# Design review of a nanobody against DNA-deoxyinosine glycosylase

The target was DNA-deoxyinosine glycosylase from a Clostridiales bacterium.

Target sequence: MGFAPVYDENSKILILGSFPSVKSREISFYYGNKQNRFWKTVCACFNVSVPETTVGKIEFLLNRRIALWDIVAKCKVKGSADSSIEVLETADLSMIFDTAKIEKVLLNGGLAYKLFEKAYGEYCLDKGIEYKKLSSTSPANPRFSKEEWEKELNDLR

Starting nanobody, numbered sequentially along the chain: QVQLQESGGGLVQAGGSLRLSCAASGSGFSIVRFGWYRQAPGKLRELVAAIYGEGNTVYADSVKGRFTISRDNAKNTVYLQMNSLKAEDTAVYYCNAIVYQSRRLTNYWGQGTQVTVSS

Folding the sequences together gives this model.
């Protein structure tokens, strides 16, 4: 069970993860584990503090032209680790692509990237949409690069 | 459940002004974004202006400099000040709200209010 997407007509960059962690599902919003680097890293790109509320996070994303979702719509999970999921269905991204003029898709981690490229790589080539794998913000990723994320979000500053 | 009620439409001469209002009623919700859309006969509905909870705004190019969106968070109300009106602004104007409630994001729409700009 994934979260509903965050987006509006103003969105320019789409960020996709693979599937919500157990902690995120418990609090019913993206990247809810406080040790996950997503919110701290993305908010720091715009020199703002991480919003304390879910509404504040949604307002931040929309105002900064960031759409947010996960590429796995349906799967079987044992935990939140990517290696523990059996993907049953990928998200239908047409609702976002038809609403917003997305210029770039940022994939949070290798599983998200692999699934996205298989399902949407040709679509992106046809539409001139750039997509890139970024180092996973998961606290389990010892090779996280804050600078990589900052580089790709710079277009929105 | 959230309900949106528009007011302030009407007939106005070109060059004139109107102020639209839209109040959101209900309880237990947060308005993440208000938007004003418009639809002229035979045309697709288009976003005119949007305002976020932090107060940042977005405008269609055709209305920049003439229209101003604002919100009153205490009243859950959004306003659209429309100045220097042109015949091309004639349309039904719809209030839109993106609402966070019960851990979900939902779009709500008003019934629409007619704005007619005469020459």
């Amino acid at each position: 069970m994934g979260f509903a997407p965050v987006y509006d007509e103003n969105s320019k960059i789409l960020i996709l993860g693979s599937f919500p962690s157990v902690k995120s599902r418990e609090i019913s919003f993206y990247y809810g584990n406080k040790q996950n680097r997503f919110w701290k890293t993305v908010c720091a790109c715009f020199n703002v503090s991480v919003p304390e509320t879910t509404v504040g996070k949604i307002e931040f994303l929309l105002n900064r032209r960031i759409a947010l979702w996960d590429i796995v719509a349906k799967c079987k999970v044992k935990g939140s680790a990517d290696s523990s999921i059996e993907v049953l269905e990928t998200a239908d991204l047409s609702m976002i692509f038809d609403t917003a003029k997305i210029e770039k898709v940022l994939l949070n981690g290798g599983l998200a990237y692999k699934l996205f490229e298989k399902a949407y790589g040709e679509y992106c080539l046809d539409k001139g949409i750039e997509y890139k794998k970024l180092s996973s913000t998961s606290p389990a990723n010892p090779r996280f690069s804050k600078e990589e994320w900052e580089k790709e979000l710079n277009d929105l500053r | 459940q959230v309900q949106l009620q528009e007011s302030g439409g009407g007939l106005v001469q070109a060059g004139g002004s109107l102020r639209l209002s839209c109040a959101a009623s209900g309880s237990g919700f947060s308005i993440v974004r208000f938007g004003w859309y418009r639809q002229a006969p035979g045309k697709l509905r288009e976003l005119v202006a949007a305002i976020y909870g932090e107060g940042n705004t977005v405008y269609a190019d055709s209305v920049k400099g003439r229209f101003t969106i604002s919100r009153d968070n205490a009243k859950n109300t959004v306003y659209l000040q429309m100045n220097s009106l042109k015949a091309e602004d004639t349309a039904v104007y719809y209030c839109n709200a993106i609402v966070y409630q019960s851990r979900r994001l939902t779009n709500y729409w008003g019934q629409g209010t007619q704005v007619t700009v005469s020459s």

All structures and interface effects described here were predicted by computation, not measured.

Mutant 1. Introduced into the binder, Gly53 to His and Arg103 to Thr lowered the predicted affinity. In the starting design, Gly53 in CDR2 had only grazed the target's Glu59, and Arg103 in CDR3 had rested against its Ser28. The mutant could not be placed reliably, so the contacts offered no explanation, and the starting design remained the running best.

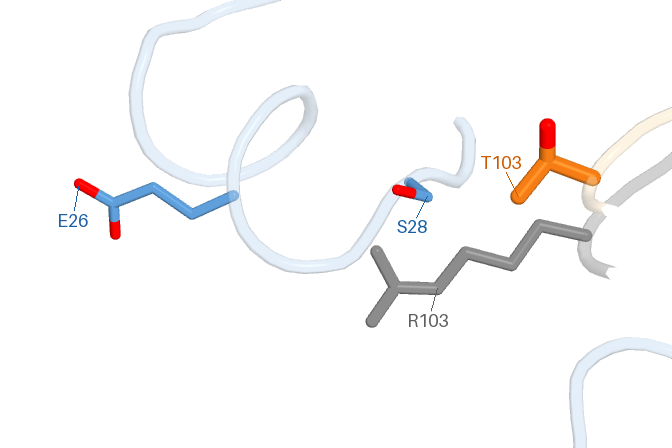
Arg103 to Thr near target Glu26 and Ser28, with the old side chain gray, the new one orange and target residues blue, as in all close-ups. Only one of the repeated predictions is pictured each time, with dashes for its possible hydrogen bonds; only those that persist from model to model count as bonds in the text.

Mutant 2. Arg33 to Tyr with Leu105 to Met yielded a binder predicted to grip the target far less firmly than the running best. Arg33 in CDR1 had formed salt bridges with the target's Asp8 and Glu9, while Leu105 in CDR3 had packed against its Val6 and Ile58. No dependable pose emerged. Methionine stays hydrophobic, whereas tyrosine gives up the positive charge, making position 33 the likelier cause.

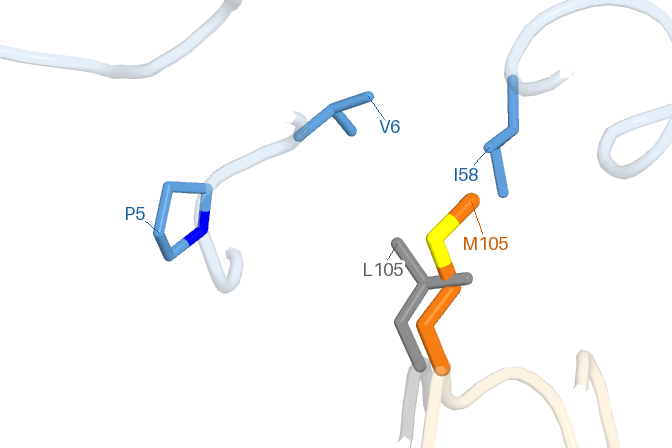
Leu105 to Met, laid onto the earlier design's pose, near target Pro5, Val6 and Ile58.

Mutant 3. The modelled interaction suffered badly in the variant carrying Ser30 to Lys and Arg33 to Ala. Ser30 in CDR1 had sat against Val55 on a target helix. The new pose was uncertain, but alanine cannot pair with the acidic loop that Arg33 had engaged, and a charged lysine may also have been a poor neighbor for valine.

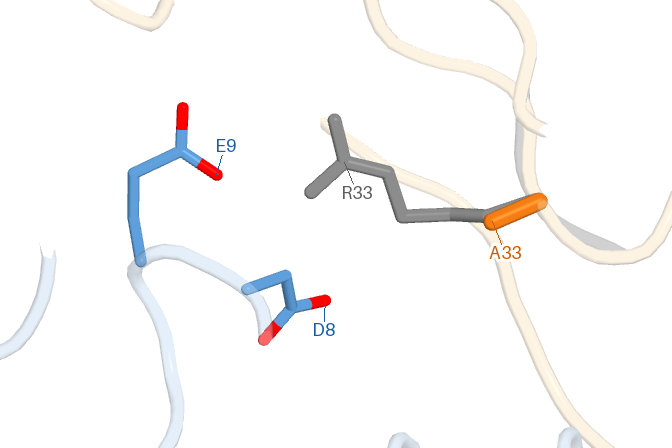
Arg33 to Ala, laid onto the earlier design's pose, near target Asp8 and Glu9.

Mutant 4. Ile31 to Pro with Arg33 to Met probably impaired binding severely, according to the prediction. Ile31 in CDR1 had made only glancing contact with the target's Glu59, and the mutant found no convincing placement. Methionine offers much of arginine's length without its charge, suggesting that reach alone was insufficient, although proline could also have distorted the loop.

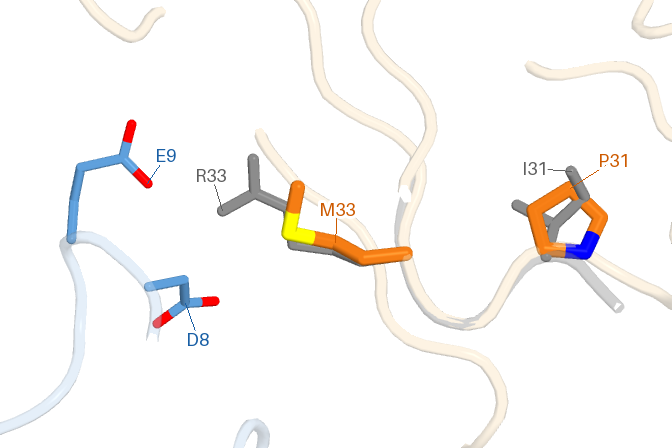
Arg33 to Met and Ile31 to Pro, laid onto the earlier design's pose, near target Asp8 and Glu9.

Mutant 5. Ser30 to Phe and Arg33 to Asn were expected to weaken the complex greatly, and again the pose was unresolved. Phenylalanine might have crowded the target's Val55, and asparagine, though polar, is short and neutral. Every neutral replacement of Arg33 had come with a second edit, but the shared outcome pointed to the lost salt bridges.

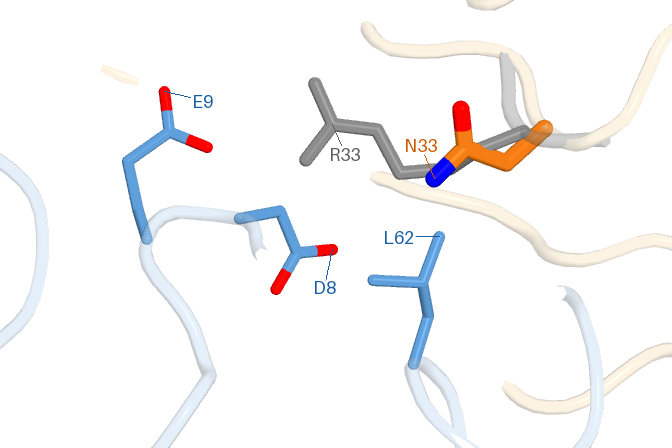
Arg33 to Asn, laid onto the earlier design's pose, near target Asp8, Glu9 and Leu62.

Mutant 6. Introduced together, Val58 to Ser and Arg103 to Tyr improved the predicted affinity. Val58 in CDR2 had scarcely reached the target's Asn10, whereas serine hydrogen-bonded to it. Tyr103 lay against target Ser28, as arginine had. Elsewhere, binder Tyr52 gained a hydrogen bond to target Asn10, Arg33 packed against target Asp8, and framework Leu47 met target Glu9. A closer fit to this polar loop plausibly explained the gain, though neither edit was tested alone. Both were carried forward into the new running best.

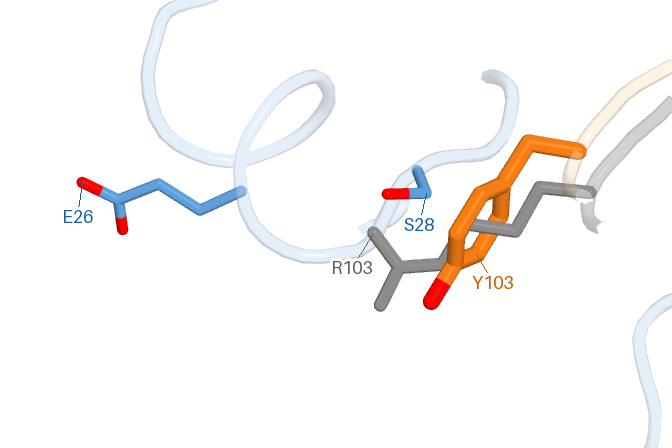
Arg103 to Tyr near target Glu26 and Ser28.

Mutant 7. Gly53 to His with Asn56 to Phe produced a much looser predicted grip than the running best. His53 packed against the target's Glu59 and made a backbone hydrogen bond with it, and Phe56 kept asparagine's contact with target Asn63. However, binder Tyr52 lost its hydrogen bond to target Asn10. The added bulk may have shifted CDR2, costing more than the new contacts returned.

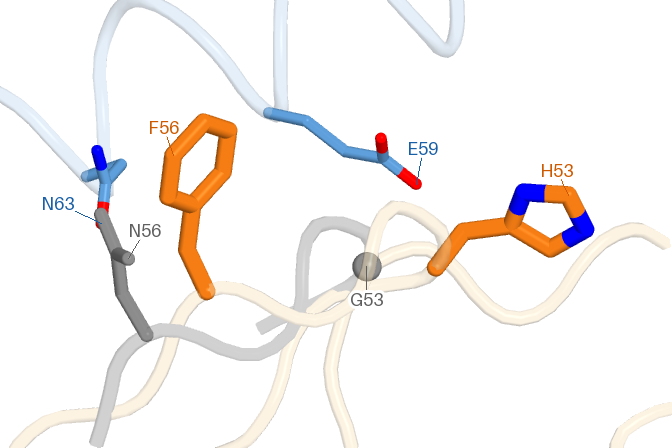
Asn56 to Phe and Gly53 to His near target Glu59 and Asn63.

Mutant 8. With Val32 to Phe and Leu105 to Lys, the computed interaction deteriorated sharply. Val32 in CDR1 had fitted against the target's Ile58 and Glu59, and Leu105 against its Val6 and Ile58. No trustworthy pose was found. A large ring may not have fitted against the helix, or a charge may have been unwelcome on the hydrophobic patch.

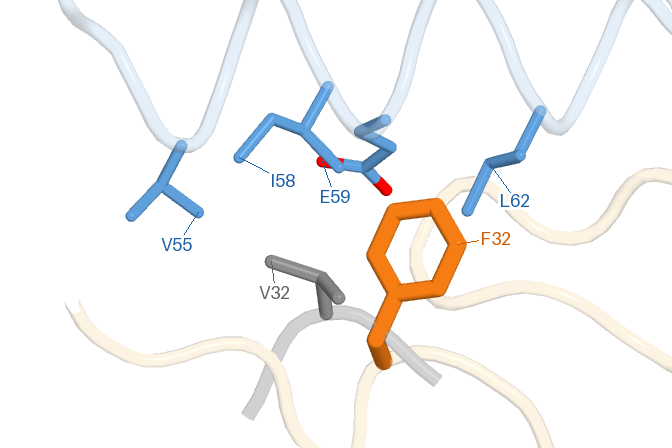
Val32 to Phe near target Val55, Ile58, Glu59 and Leu62.

Mutant 9. Tyr52 to Asn with Gly53 to Asp was predicted to do great harm to binding. Tyr52 had linked two parts of the target, hydrogen-bonding to Asp8 and Asn10 in the loop while packing against Asp8 and the helical Leu62 and Asn63. The mutant's placement was uncertain. Asparagine was probably too short to span that gap, and aspartate would have put a negative charge beside target Glu59.

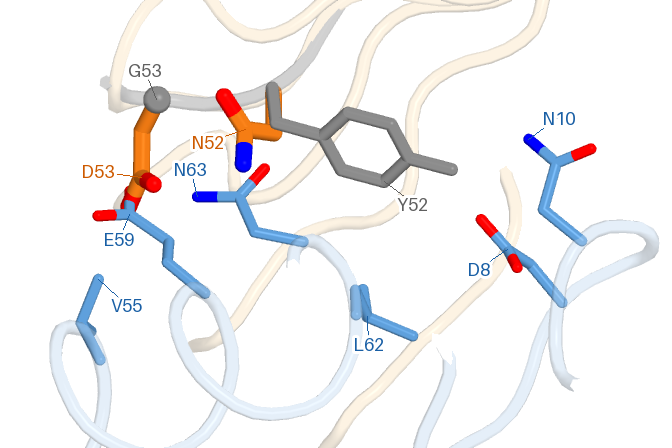
Tyr52 to Asn and Gly53 to Asp, laid onto the earlier design's pose, near target Asp8, Asn10, Val55, Glu59, Leu62 and Asn63.

Mutant 10. Tyr52 to Glu and Ile98 to Arg were expected to leave the complex far weaker. Ile98 in CDR3 had only brushed the target's Tyr7 and Asp8. With no reliable pose, the cause stayed open, but glutamate removed the bridging ring and would likely be repelled by target Asp8. Any attraction from the new arginine evidently did not compensate.

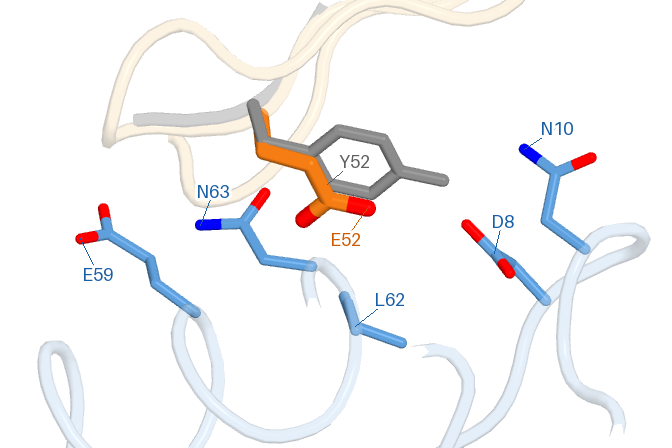
Tyr52 to Glu, laid onto the earlier design's pose, near target Asp8, Asn10, Glu59, Leu62 and Asn63.

Mutant 11. Introduced into the binder, Ile31 to Tyr and Tyr103 to Arg roughly conserved the predicted affinity. Tyr31 merely skimmed the target's Val55 and Glu59. The restored Arg103 kept the packing against target Ser28 and added a hydrogen bond to it, while binder Arg33 stopped packing against target Asp8. This hinted that Ser58 had mattered more than Tyr103 in mutant 6, although Tyr31 could have masked a loss. Neither edit was kept.

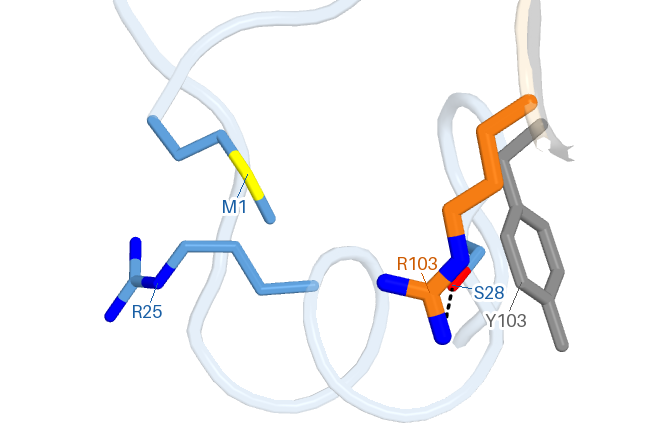
Tyr103 to Arg near target Met1, Arg25 and Ser28.

Mutant 12. Arg33 to Lys with Ser58 to Lys yielded a binder expected to hold the target much less firmly than the running best. Lys33 preserved both salt bridges, to target Asp8 and Glu9, whereas Lys58 touched target Asn10 without serine's hydrogen bond. That lost bond was the visible difference, though lysine at 33 may also have been an imperfect substitute for arginine's broad, flat charged group.

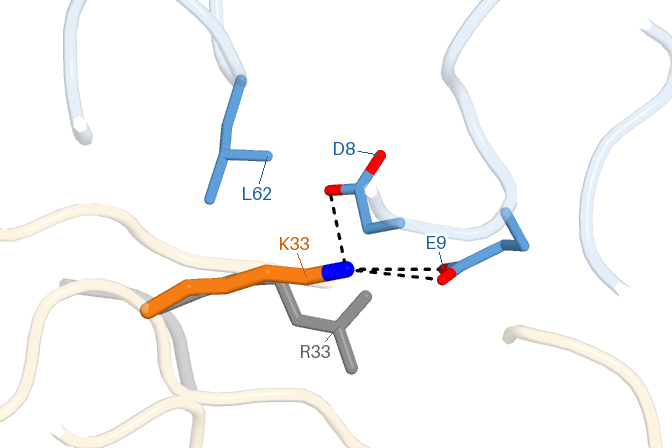
Arg33 to Lys near target Asp8, Glu9 and Leu62.

Mutant 13. The predicted interaction suffered in the variant with Ile31 to Tyr and Leu105 to Phe. Tyr31 stayed at the margin of target Glu59. Phe105 kept leucine's contacts with target Val6 and Ile58 and added Pro5, while binder Tyr100 reached target Phe29. These extra contacts did not explain the decline. Since Tyr31 had appeared tolerable in mutant 11, the rigid ring at 105 was the likelier cause.

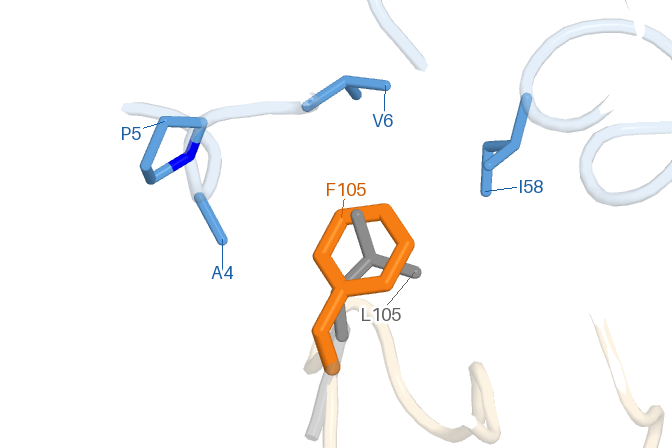
Leu105 to Phe near target Ala4, Pro5, Val6 and Ile58.

Mutant 14. Tyr103 to Leu with Leu105 to Met probably made little difference to modelled binding. Leu103 still lay against the target's Ser28, and Met105 still covered its Val6 and Ile58. A flexible hydrophobic chain thus seemed acceptable at 105, which further implicated the loss of Arg33 in mutant 2. The running best was unchanged.

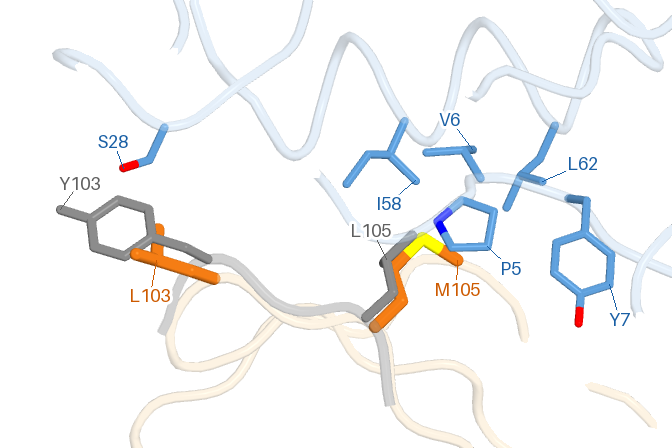
Leu105 to Met and Tyr103 to Leu near target Pro5, Val6, Tyr7, Ser28, Ile58 and Leu62.

Mutant 15. Gly55 to Phe in CDR2 and Gln101 to Glu in CDR3 were expected to strengthen the complex. Neither position touched the target consistently before or after, and binder Arg33 lost its packing against target Asp8, so the contacts did not account for the gain. An effect on loop shape was possible. Both edits joined the running best.

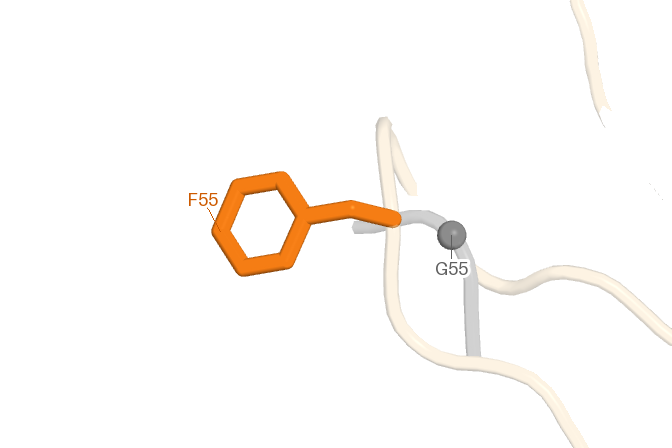
Gly55 to Phe, with no target residue close enough to be drawn.

Mutant 16. Added to the binder, Asn56 to Tyr and Thr106 to Val raised the predicted affinity. Tyr56 packed against the target's Asn63, as asparagine had, and position 106 in CDR3 remained without lasting target contact. The ring may have offered a broader packing surface, but the edits were not separated. Tolerance of an aromatic here also made His53 the stronger suspect in mutant 7. Both edits were carried forward.

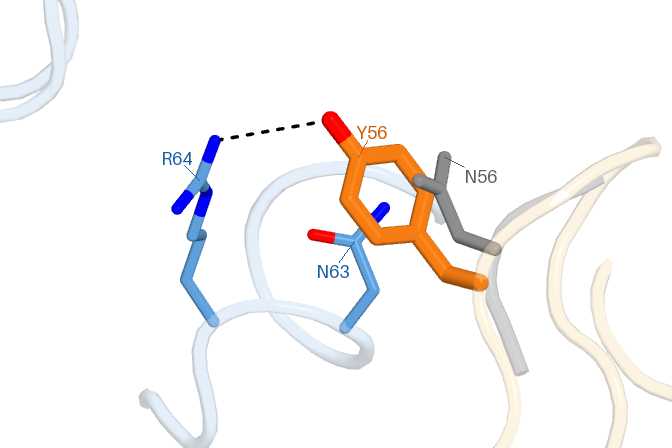
Asn56 to Tyr near target Asn63 and Arg64.

Mutant 17. Tyr52 to Leu with Tyr56 to Thr gave a binder predicted to grip far less firmly than the running best. Leu52 packed against the target helix at Glu59, Leu62 and Asn63, but lost the hydrogen bonds to target Asp8 and Asn10. Thr56 hardly reached target Asn63, and binder Val32 lost its packing against target Glu59. Hydrophobic contact with the helix apparently could not replace what the two tyrosines had supplied.

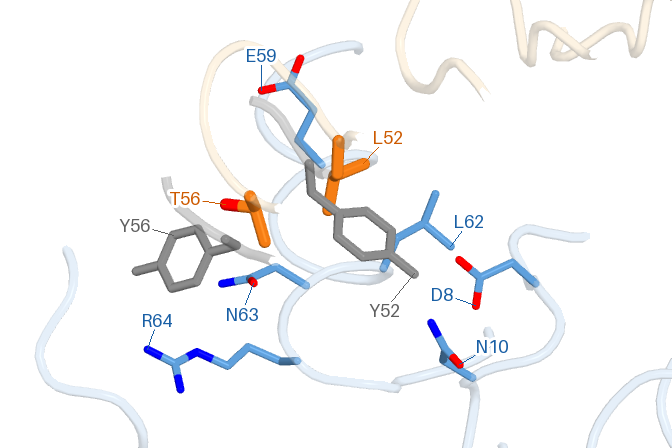
Tyr52 to Leu and Tyr56 to Thr near target Asp8, Asn10, Glu59, Leu62, Asn63 and Arg64.

The best design overall was mutant 16, which carried Gly55 to Phe, Asn56 to Tyr, Val58 to Ser, Gln101 to Glu, Arg103 to Tyr and Thr106 to Val. It had a confidently modelled interface and was predicted to bind far better than the starting design.

Final sequence: QVQLQESGGGLVQAGGSLRLSCAASGSGFSIVRFGWYRQAPGKLRELVAAIYGEFYTSYADSVKGRFTISRDNAKNTVYLQMNSLKAEDTAVYYCNAIVYESYRLVNYWGQGTQVTVSS

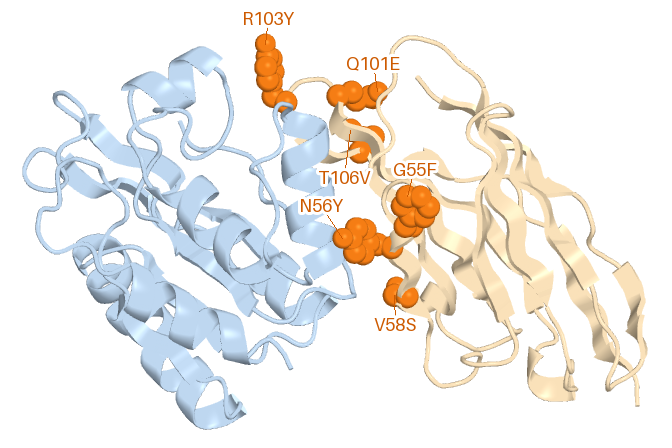
The whole final complex, with the target pale blue, the binder pale orange and side chains that differ from the start as orange spheres.

The predictions favored a binder that engaged the target's Asp8, Glu9 and Asn10 loop together with the helix running from Thr54 to Asn63. On the loop, that meant arginine at binder position 33 for salt bridges, a small hydrogen-bonding serine at 58, and framework Tyr37 and Leu47 against target Glu9. Binder Tyr52 joined loop to helix with its hydroxyl and ring. Along the helix, the favored binder residues were compact Ser30 and Val32, with Tyr56 and Tyr100 providing broader surfaces. Position 105 suited leucine or methionine against target Val6 and Ile58, while 103 accepted tyrosine, arginine or leucine.

Although every edit was tested in a pair, the predictions argued against replacing binder Arg33 or Tyr52, enlarging Gly53, putting lysine at 58, or placing a ring or charge at 105. Additional contacts alone did not ensure better predicted binding.